Student: The target is Centromere protein X from Rhizophagus irregularis.

Target sequence: MPSTPSQSRRRILRRLVKSRQTNMNTDNLIYNHCKLFLQTLAQEANNEAETDNTNVVEEKHVKVALEKVLHEFQG

Starting minibinder: MSKKKLKLQKAPPKNLNDEELIEWAKFAVLMIESASLDSEEDEKAIMEVARKIRSLADNAPDDMSDEDFIRLQALADKAEKLVAKKLAQ

A model of the two together, with the target as the first chain:
């Protein structure tokens, strides 16, 4: 039986993305690298907010965190 | 008038599960949305964050649930749209 419209769109999107993948071994390395990037970015933003004695991450904290993480992760 | 509350937990040193990963991706999108573009370096920064989210979503393992996979793809789309919007301002 056909899927709901929302589920059909999900399957189409997954197929389009899978058709772009060219190397499965490289996929694991890239995926884990991006996970580490996101984890580090979130930690740096929280560190900046803690330095300001706040539990709310604000625009100024985001800017500094982005600069620090990308300096470390960009070649 | 910042009303965004972003709470970060210490990340474990091991692999994040899919739910944690999606929460960190959502946080990164919020960071793009909150970013101020004062320099060309700031513009490159949010572009790179969006690229990382796109690469994450496109390289998600086959055993990720369809629901989580679609959420990652939607977050990558949102990040790219936000970057385009901010660069157009």
């Amino acid at each position: 039986m056909p899927s709901t419209p929302s589920q059909s769109r999900r399957r189409i999107l997954r197929r389009l993305v899978k058709s772009r993948q060219t190397n499965m071994n490289t996929d694991n390395l890239i995926y884990n690298h991006c996970k580490l990037f996101l984890q580090t970015l979130a930690q740096e933003a929280n560190n900046e907010a803690e330095t300001d004695n706040t539990n709310v991450v604000e625009e100024k904290h985001v800017k500094v965190a982005l600069e620090k993480v990308l300096h470390e992760f960009q070649g | 008038m910042s009303k965004k509350k972003l709470k970060l937990q210490k990340a474990p040193p091991k692999n994040l599960n899919d739910e944690e990963l999606i929460e960190w991706a959502k946080f990164a999108v919020l960071m793009i949305e909150s970013a101020s573009l004062d320099s060309e370096e700031d513009e490159k920064a949010i572009m790179e964050v969006a690229r990382k989210i796109r690469s994450l979503a496109d390289n998600a393992p086959d055993d990720m649930s369809d629901e989580d996979f679609i959420r990652l793809q939607a977050l990558a789309d949102k990040a790219e749209k936000l970057v385009a919007k901010k660069l157009a301002q």

Tutor: All the structures and binding changes here are computed predictions, not measurements.

Student: What is your verdict on the binder edits S to V at position 34 and I to Y at position 46: a help, a hindrance, or neither?

Tutor: A predicted help, so this variant becomes the parent, the design that further edits build on. In helix 2, I46 has no steady target contact, whereas Y46 packs against the target's V62 and L66. Position 34, in helix 1, only grazes the target either way. The larger ring plausibly covers a hydrophobic patch, though neither edit is tested alone.

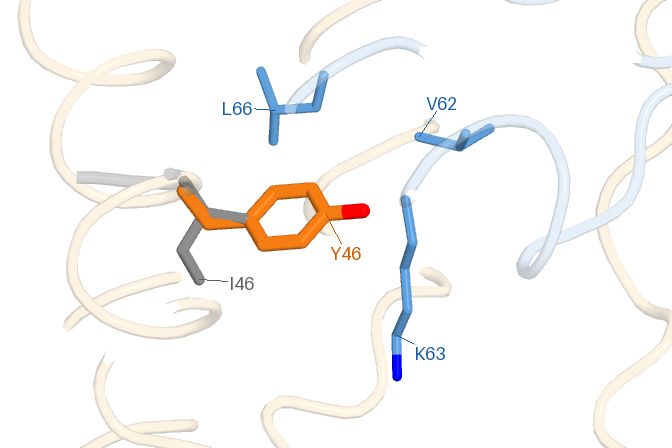
I to Y at position 46, with the old side chain gray, the new one orange, and target V62, K63 and L66 blue. Here and below, any dashes link polar atoms that lie close in one sampled model; the discussion ignores those that don't recur across predictions.

Student: Does S to D at position 36 compromise binding relative to the parent?

Tutor: Yes, predicted binding suffers badly. This loop serine hydrogen-bonds to the target's E59, and makes backbone hydrogen bonds with target E59 and K63. With aspartate, the binder has no reliable placement, perhaps because its negative charge repels E59.

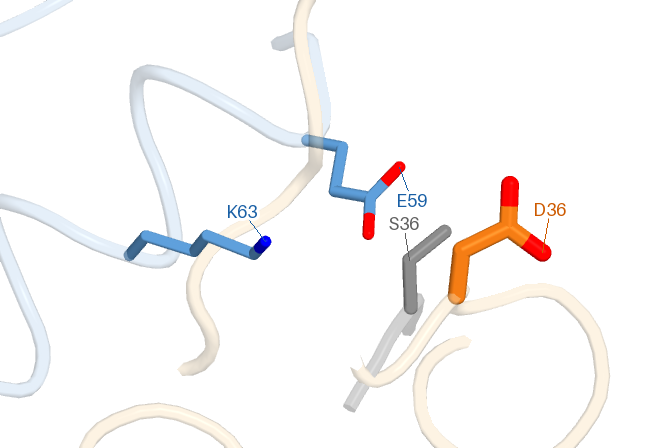
S to D at position 36, overlaid on the parent's pose, with target E59 and K63.

Student: Suppose someone changes P to Q at position 61. Is that an upgrade?

Tutor: No, a large predicted downgrade. The loop proline rests against the target's Y31, and the glutamine variant finds no convincing bound arrangement. Proline may both stiffen the loop and give the aromatic ring a compact surface to lean on.

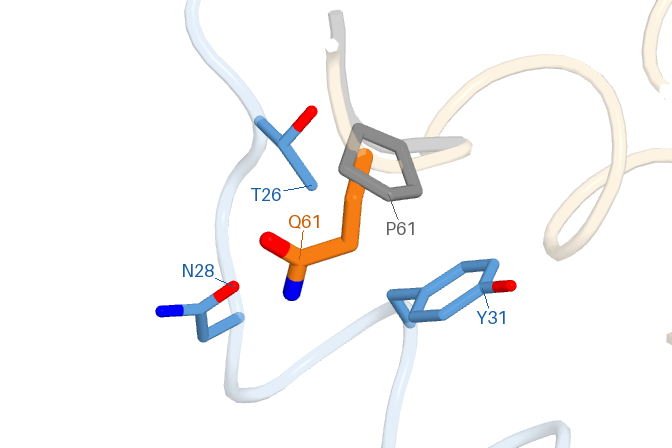
P to Q at position 61, overlaid on the parent's pose, with target T26, N28 and Y31.

Student: Would L to I at position 21, with F to I at position 69, disrupt binding?

Tutor: No, modelled binding looks undisturbed, and a tie leaves the parent in place. In helix 1, I21 keeps leucine's contact with target K35 but loses Y31. In helix 3, F69 lies against target L13, while I69 only brushes R14. The lost contacts seem dispensable.

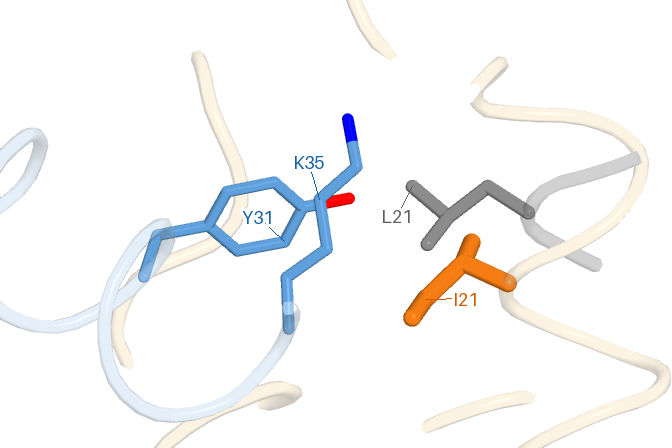
L to I at position 21, with target Y31 and K35.

Student: Should V to A at position 49 be considered a gain-of-binding variant?

Tutor: No, it loses a great deal of predicted binding. V49, in helix 2, sits against the target's F37 and L66, which alanine scarcely reaches. The binder's A45 and Y46 also lose packing, suggesting that the smaller side chain loosens the surrounding hydrophobic cluster.

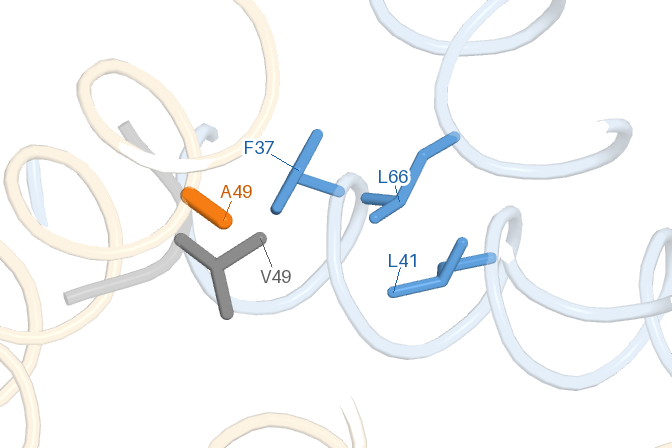
V to A at position 49, with target F37, L41 and L66.

Student: Is D to E at position 62 a help, a hindrance, or neither?

Tutor: Neither, really, in the prediction. The loop aspartate skims target R14 and M24, and glutamate skims R14 and K18. Keeping the charge at such a loose contact probably changes little.

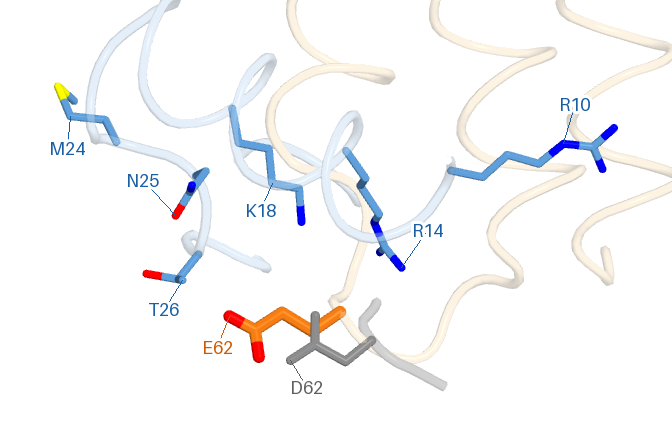
D to E at position 62, with target residues including R14, K18 and M24.

Student: Does A to L at position 45 compromise binding?

Tutor: Yes, it is expected to. In helix 2, alanine contacts target L66, and leucine reaches E67 and L70 as well. However, target K63 loses its hydrogen bond to binder S36 and its salt bridge to binder D38. The extra bulk may nudge that loop out of place.

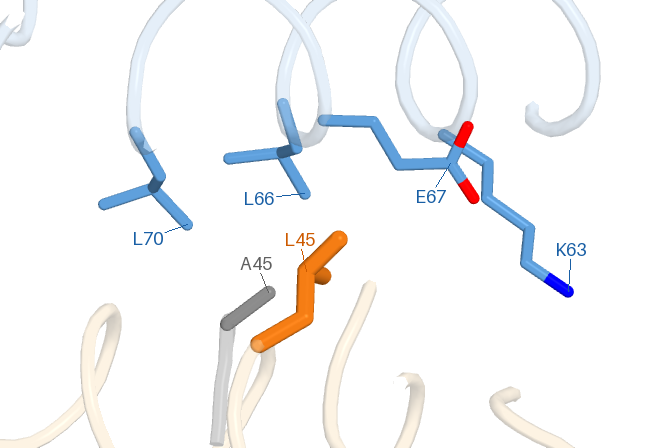
A to L at position 45, with target K63, L66, E67 and L70.

Student: Suppose the edit is K to S at position 10. Would that be an upgrade?

Tutor: No, a steep downgrade in computed binding. The loop lysine only grazes target N46, serine makes no lasting contact, and the binder shifts on the target. So faint a contact doesn't explain so large a loss.

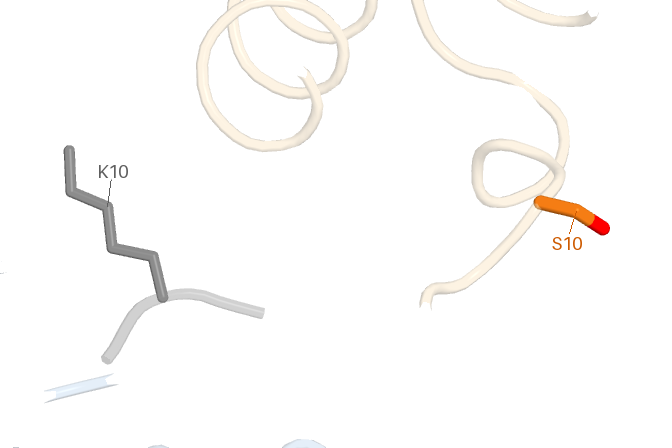
K to S at position 10, with the parent laid onto the variant's pose.

Student: Would D to M at position 58 disrupt binding?

Tutor: Yes, predicted binding is weaker. D58, in helix 2, lies against target V17 and forms a salt bridge with R20. Methionine trades both for a backbone hydrogen bond to target Q21, which apparently cannot make up for them.

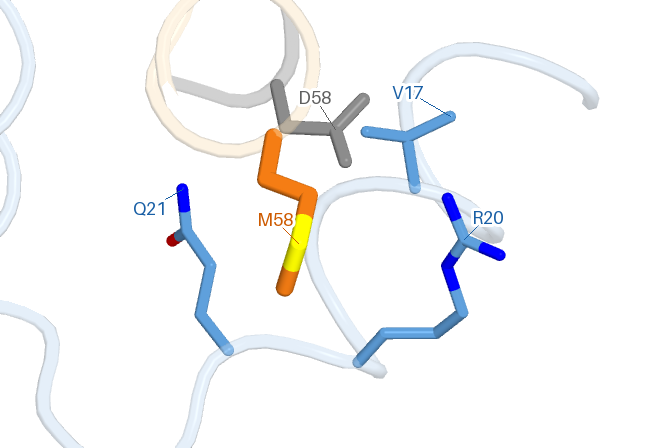
D to M at position 58, with target V17, R20 and Q21.

Student: Does S to R at position 36, with A to I at position 45, count as a gain of binding?

Tutor: No, it probably loses binding in the prediction. Arginine gives up serine's hydrogen bonds to target E59 and K63, and position 45 moves its contact from target L66 to L70. Both sites may prefer small residues, but the two effects can't be separated here.

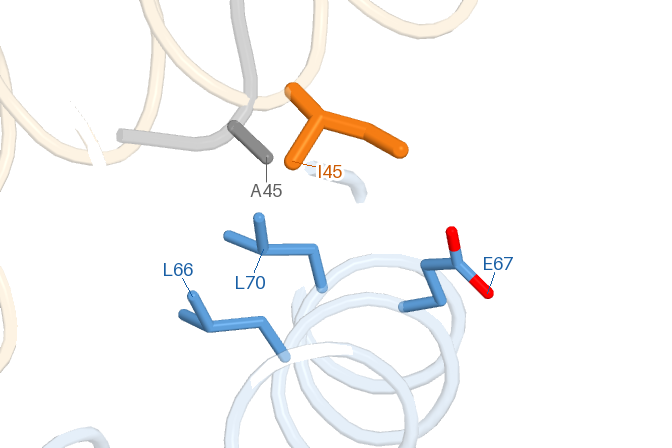
A to I at position 45, with target L66, E67 and L70.

Student: What is your verdict on W to L at position 24?

Tutor: A large predicted help, and this variant becomes the parent. In helix 1, tryptophan contacts target Q39, while leucine nestles against both L38 and Q39. The binder's P13 also gains a backbone hydrogen bond to that glutamine. A smaller hydrophobic side chain may fit the target helix better and let the neighbouring loop settle.

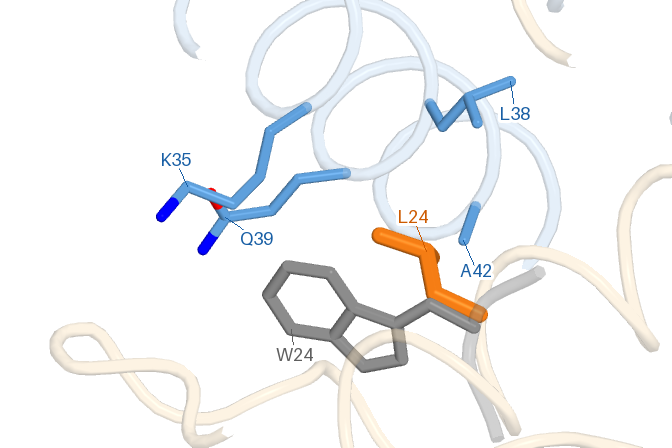
W to L at position 24, with target K35, L38, Q39 and A42.

Student: Does D to T at position 62 compromise binding relative to this parent?

Tutor: No, it is predicted to match it. Aspartate's backbone hydrogen bond to target R14 gives way to a glancing contact with Q21. Together with the glutamate variant, this suggests a tolerant position.

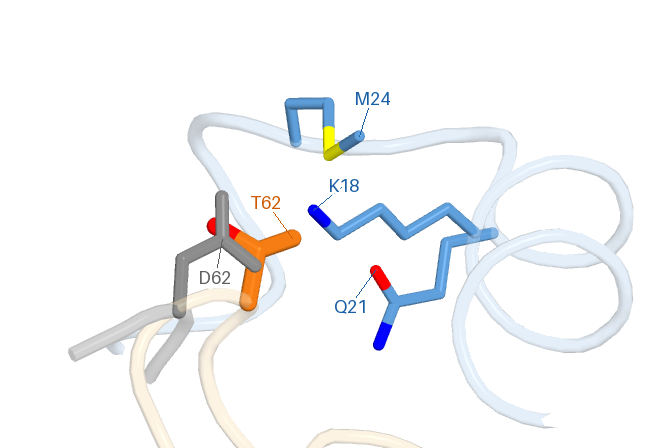
D to T at position 62, with target K18, Q21 and M24.

Student: Suppose someone changes A to G at position 35. An upgrade?

Tutor: No, a modelled downgrade. This loop alanine just brushes target E59, and glycine brushes E59 and V62. Elsewhere, binder S36, Y46 and V49 lose contacts with target K63, V62 and L66, respectively. Glycine's flexibility may unsettle the loop leading into helix 2.

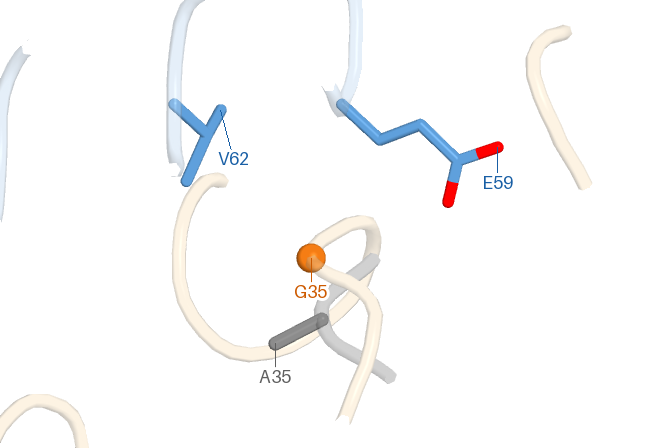
A to G at position 35, with target E59 and V62.

Student: Would A to S at position 11, with K to H at position 14, disrupt binding?

Tutor: No, computed binding holds steady. In this loop, position 11 moves its light touch from target N46 to Q39, and position 14 loses its faint contact with Q39. Binder P12 and P13 also let go of that glutamine, at no evident cost.

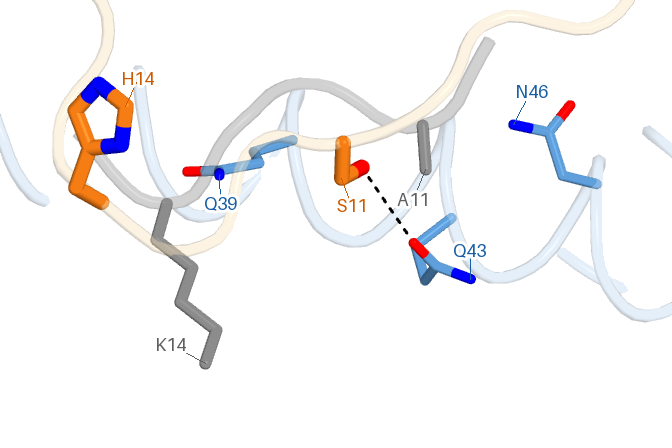
A to S at position 11 and K to H at position 14, with target Q39, Q43 and N46.

Student: Should P to Q at position 12, with V to W at position 49, be considered a gain of binding?

Tutor: No, predicted binding falls sharply. Proline's packing against target Q39 dwindles with glutamine. Tryptophan adds target L41 and V62 to valine's contact with L66, but binder Q9 and S36 lose backbone hydrogen bonds to target N46 and K63. Tryptophan may be too large where alanine is too small, although losing the loop proline could also matter.

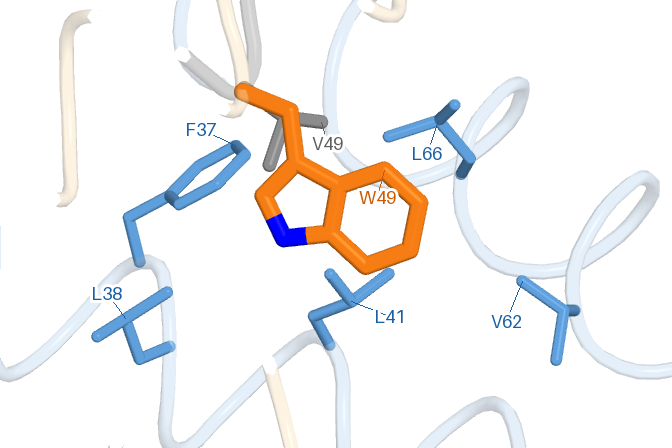
V to W at position 49, with target F37, L38, L41, V62 and L66.

Student: Is K to I at position 52 a help, a hindrance, or neither?

Tutor: Neither, as modelled. In helix 2, lysine already lies against target F37, and isoleucine adds C34 and L38. The contacts don't explain why this extra hydrophobic packing brings no benefit.

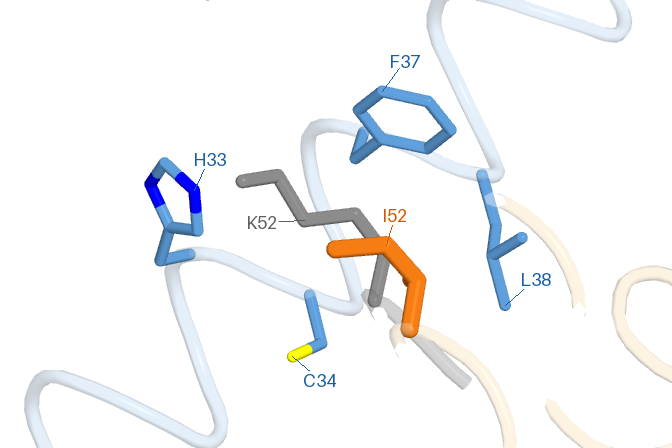
K to I at position 52, with target H33, C34, F37 and L38.

Student: Does V to L at position 34, with D to Y at position 66, compromise binding?

Tutor: No, its predicted binding matches the parent's. Position 34 stays marginal, grazing target V57 as well as E59. In helix 3, D66's salt bridge to target R14 gives way to tyrosine's slight contact with R11. Binder S36 also loses its hydrogen bond to target K63, so that bond alone seems not to be decisive.

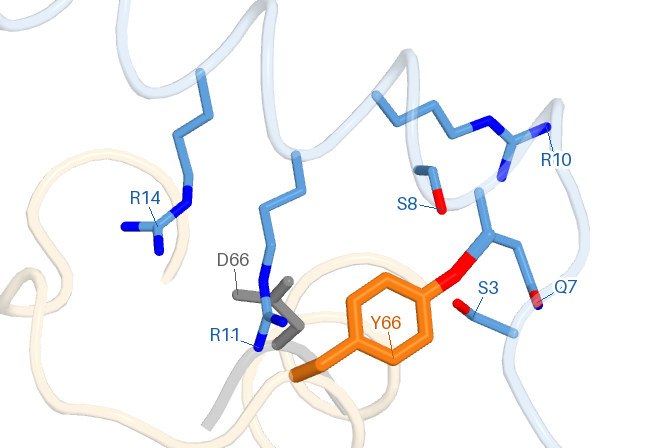
D to Y at position 66, with target residues including R10, R11 and R14.

Student: Suppose L to M at position 6 comes with S to D at position 55. Is that an upgrade?

Tutor: No, more of a wash in the prediction. Methionine keeps the loop leucine's packing and backbone pairing with target V57, and adds E58 and V62. In helix 2, serine skims target I30 and C34, while aspartate rests against I30. The preserved backbone pairing may matter more than the added reach.

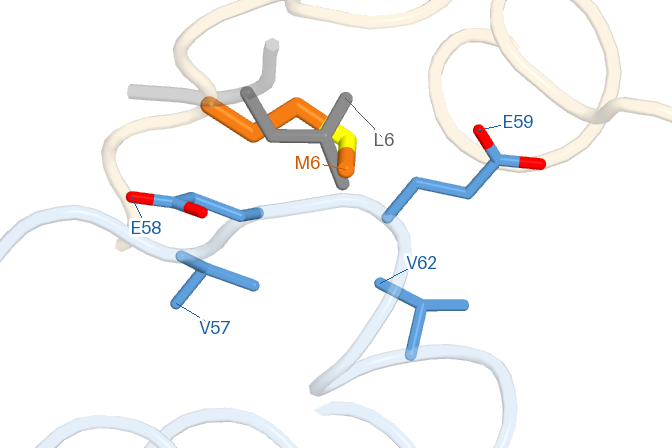
L to M at position 6, with target V57, E58, E59 and V62.

Student: Would M to R at position 31 disrupt binding?

Tutor: No, it is expected to stay about level. In helix 1, methionine contacts target L41 and V62, and arginine keeps only V62. Binder L6, L8 and Q9 lose contacts too. Arginine's long nonpolar stem may partly stand in for methionine.

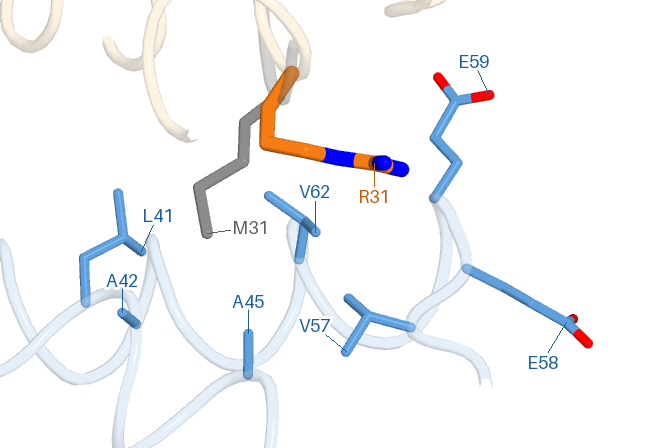
M to R at position 31, with target residues including L41, E59 and V62.

Student: Which design comes out best overall?

Tutor: The current parent, carrying W to L at position 24, S to V at position 34 and I to Y at position 46. Its predicted binding is far better than the starting design's, and its interface is modelled with confidence.

Final design: MSKKKLKLQKAPPKNLNDEELIELAKFAVLMIEVASLDSEEDEKAYMEVARKIRSLADNAPDDMSDEDFIRLQALADKAEKLVAKKLAQ

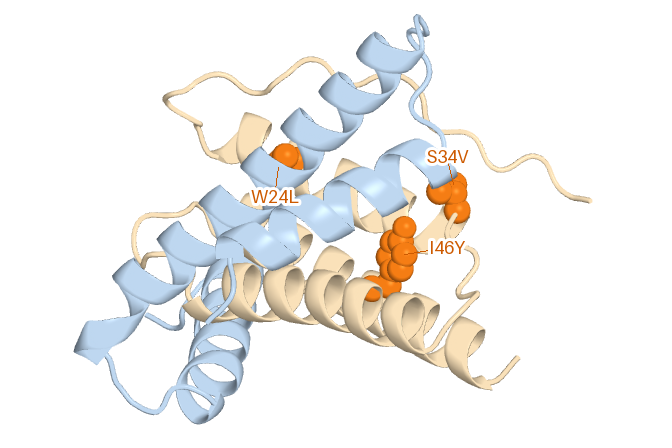
The final complex, with the target pale blue, the binder pale orange, and side chains that differ from the start as orange spheres.

Student: So what does this target want from a binder?

Tutor: The predictions favor hydrophobic side chains sized to fit its helices. That means leucine at binder position 24 against target L38 and Q39, and alanine at 45 and valine at 49 against target L66. Tyrosine at 46 covers target V62 and L66, though its benefit is seen only together with valine at 34.

Around that core, they favor serine at binder position 36 to hydrogen-bond with target E59, aspartate at 58 to pair with target R20, and proline at 61 against target Y31. The binder's K10 and A35 are worth keeping despite their slight contacts, while positions 31, 52 and 62 tolerate the replacements tried.

They argue against aspartate at 36, glycine at 35, shrinking 49, and extra bulk at 24, 45 and possibly 49. Touching more of the target is not enough to improve predicted binding, so judge each side chain by how the surrounding packing and hydrogen bonds fare as well.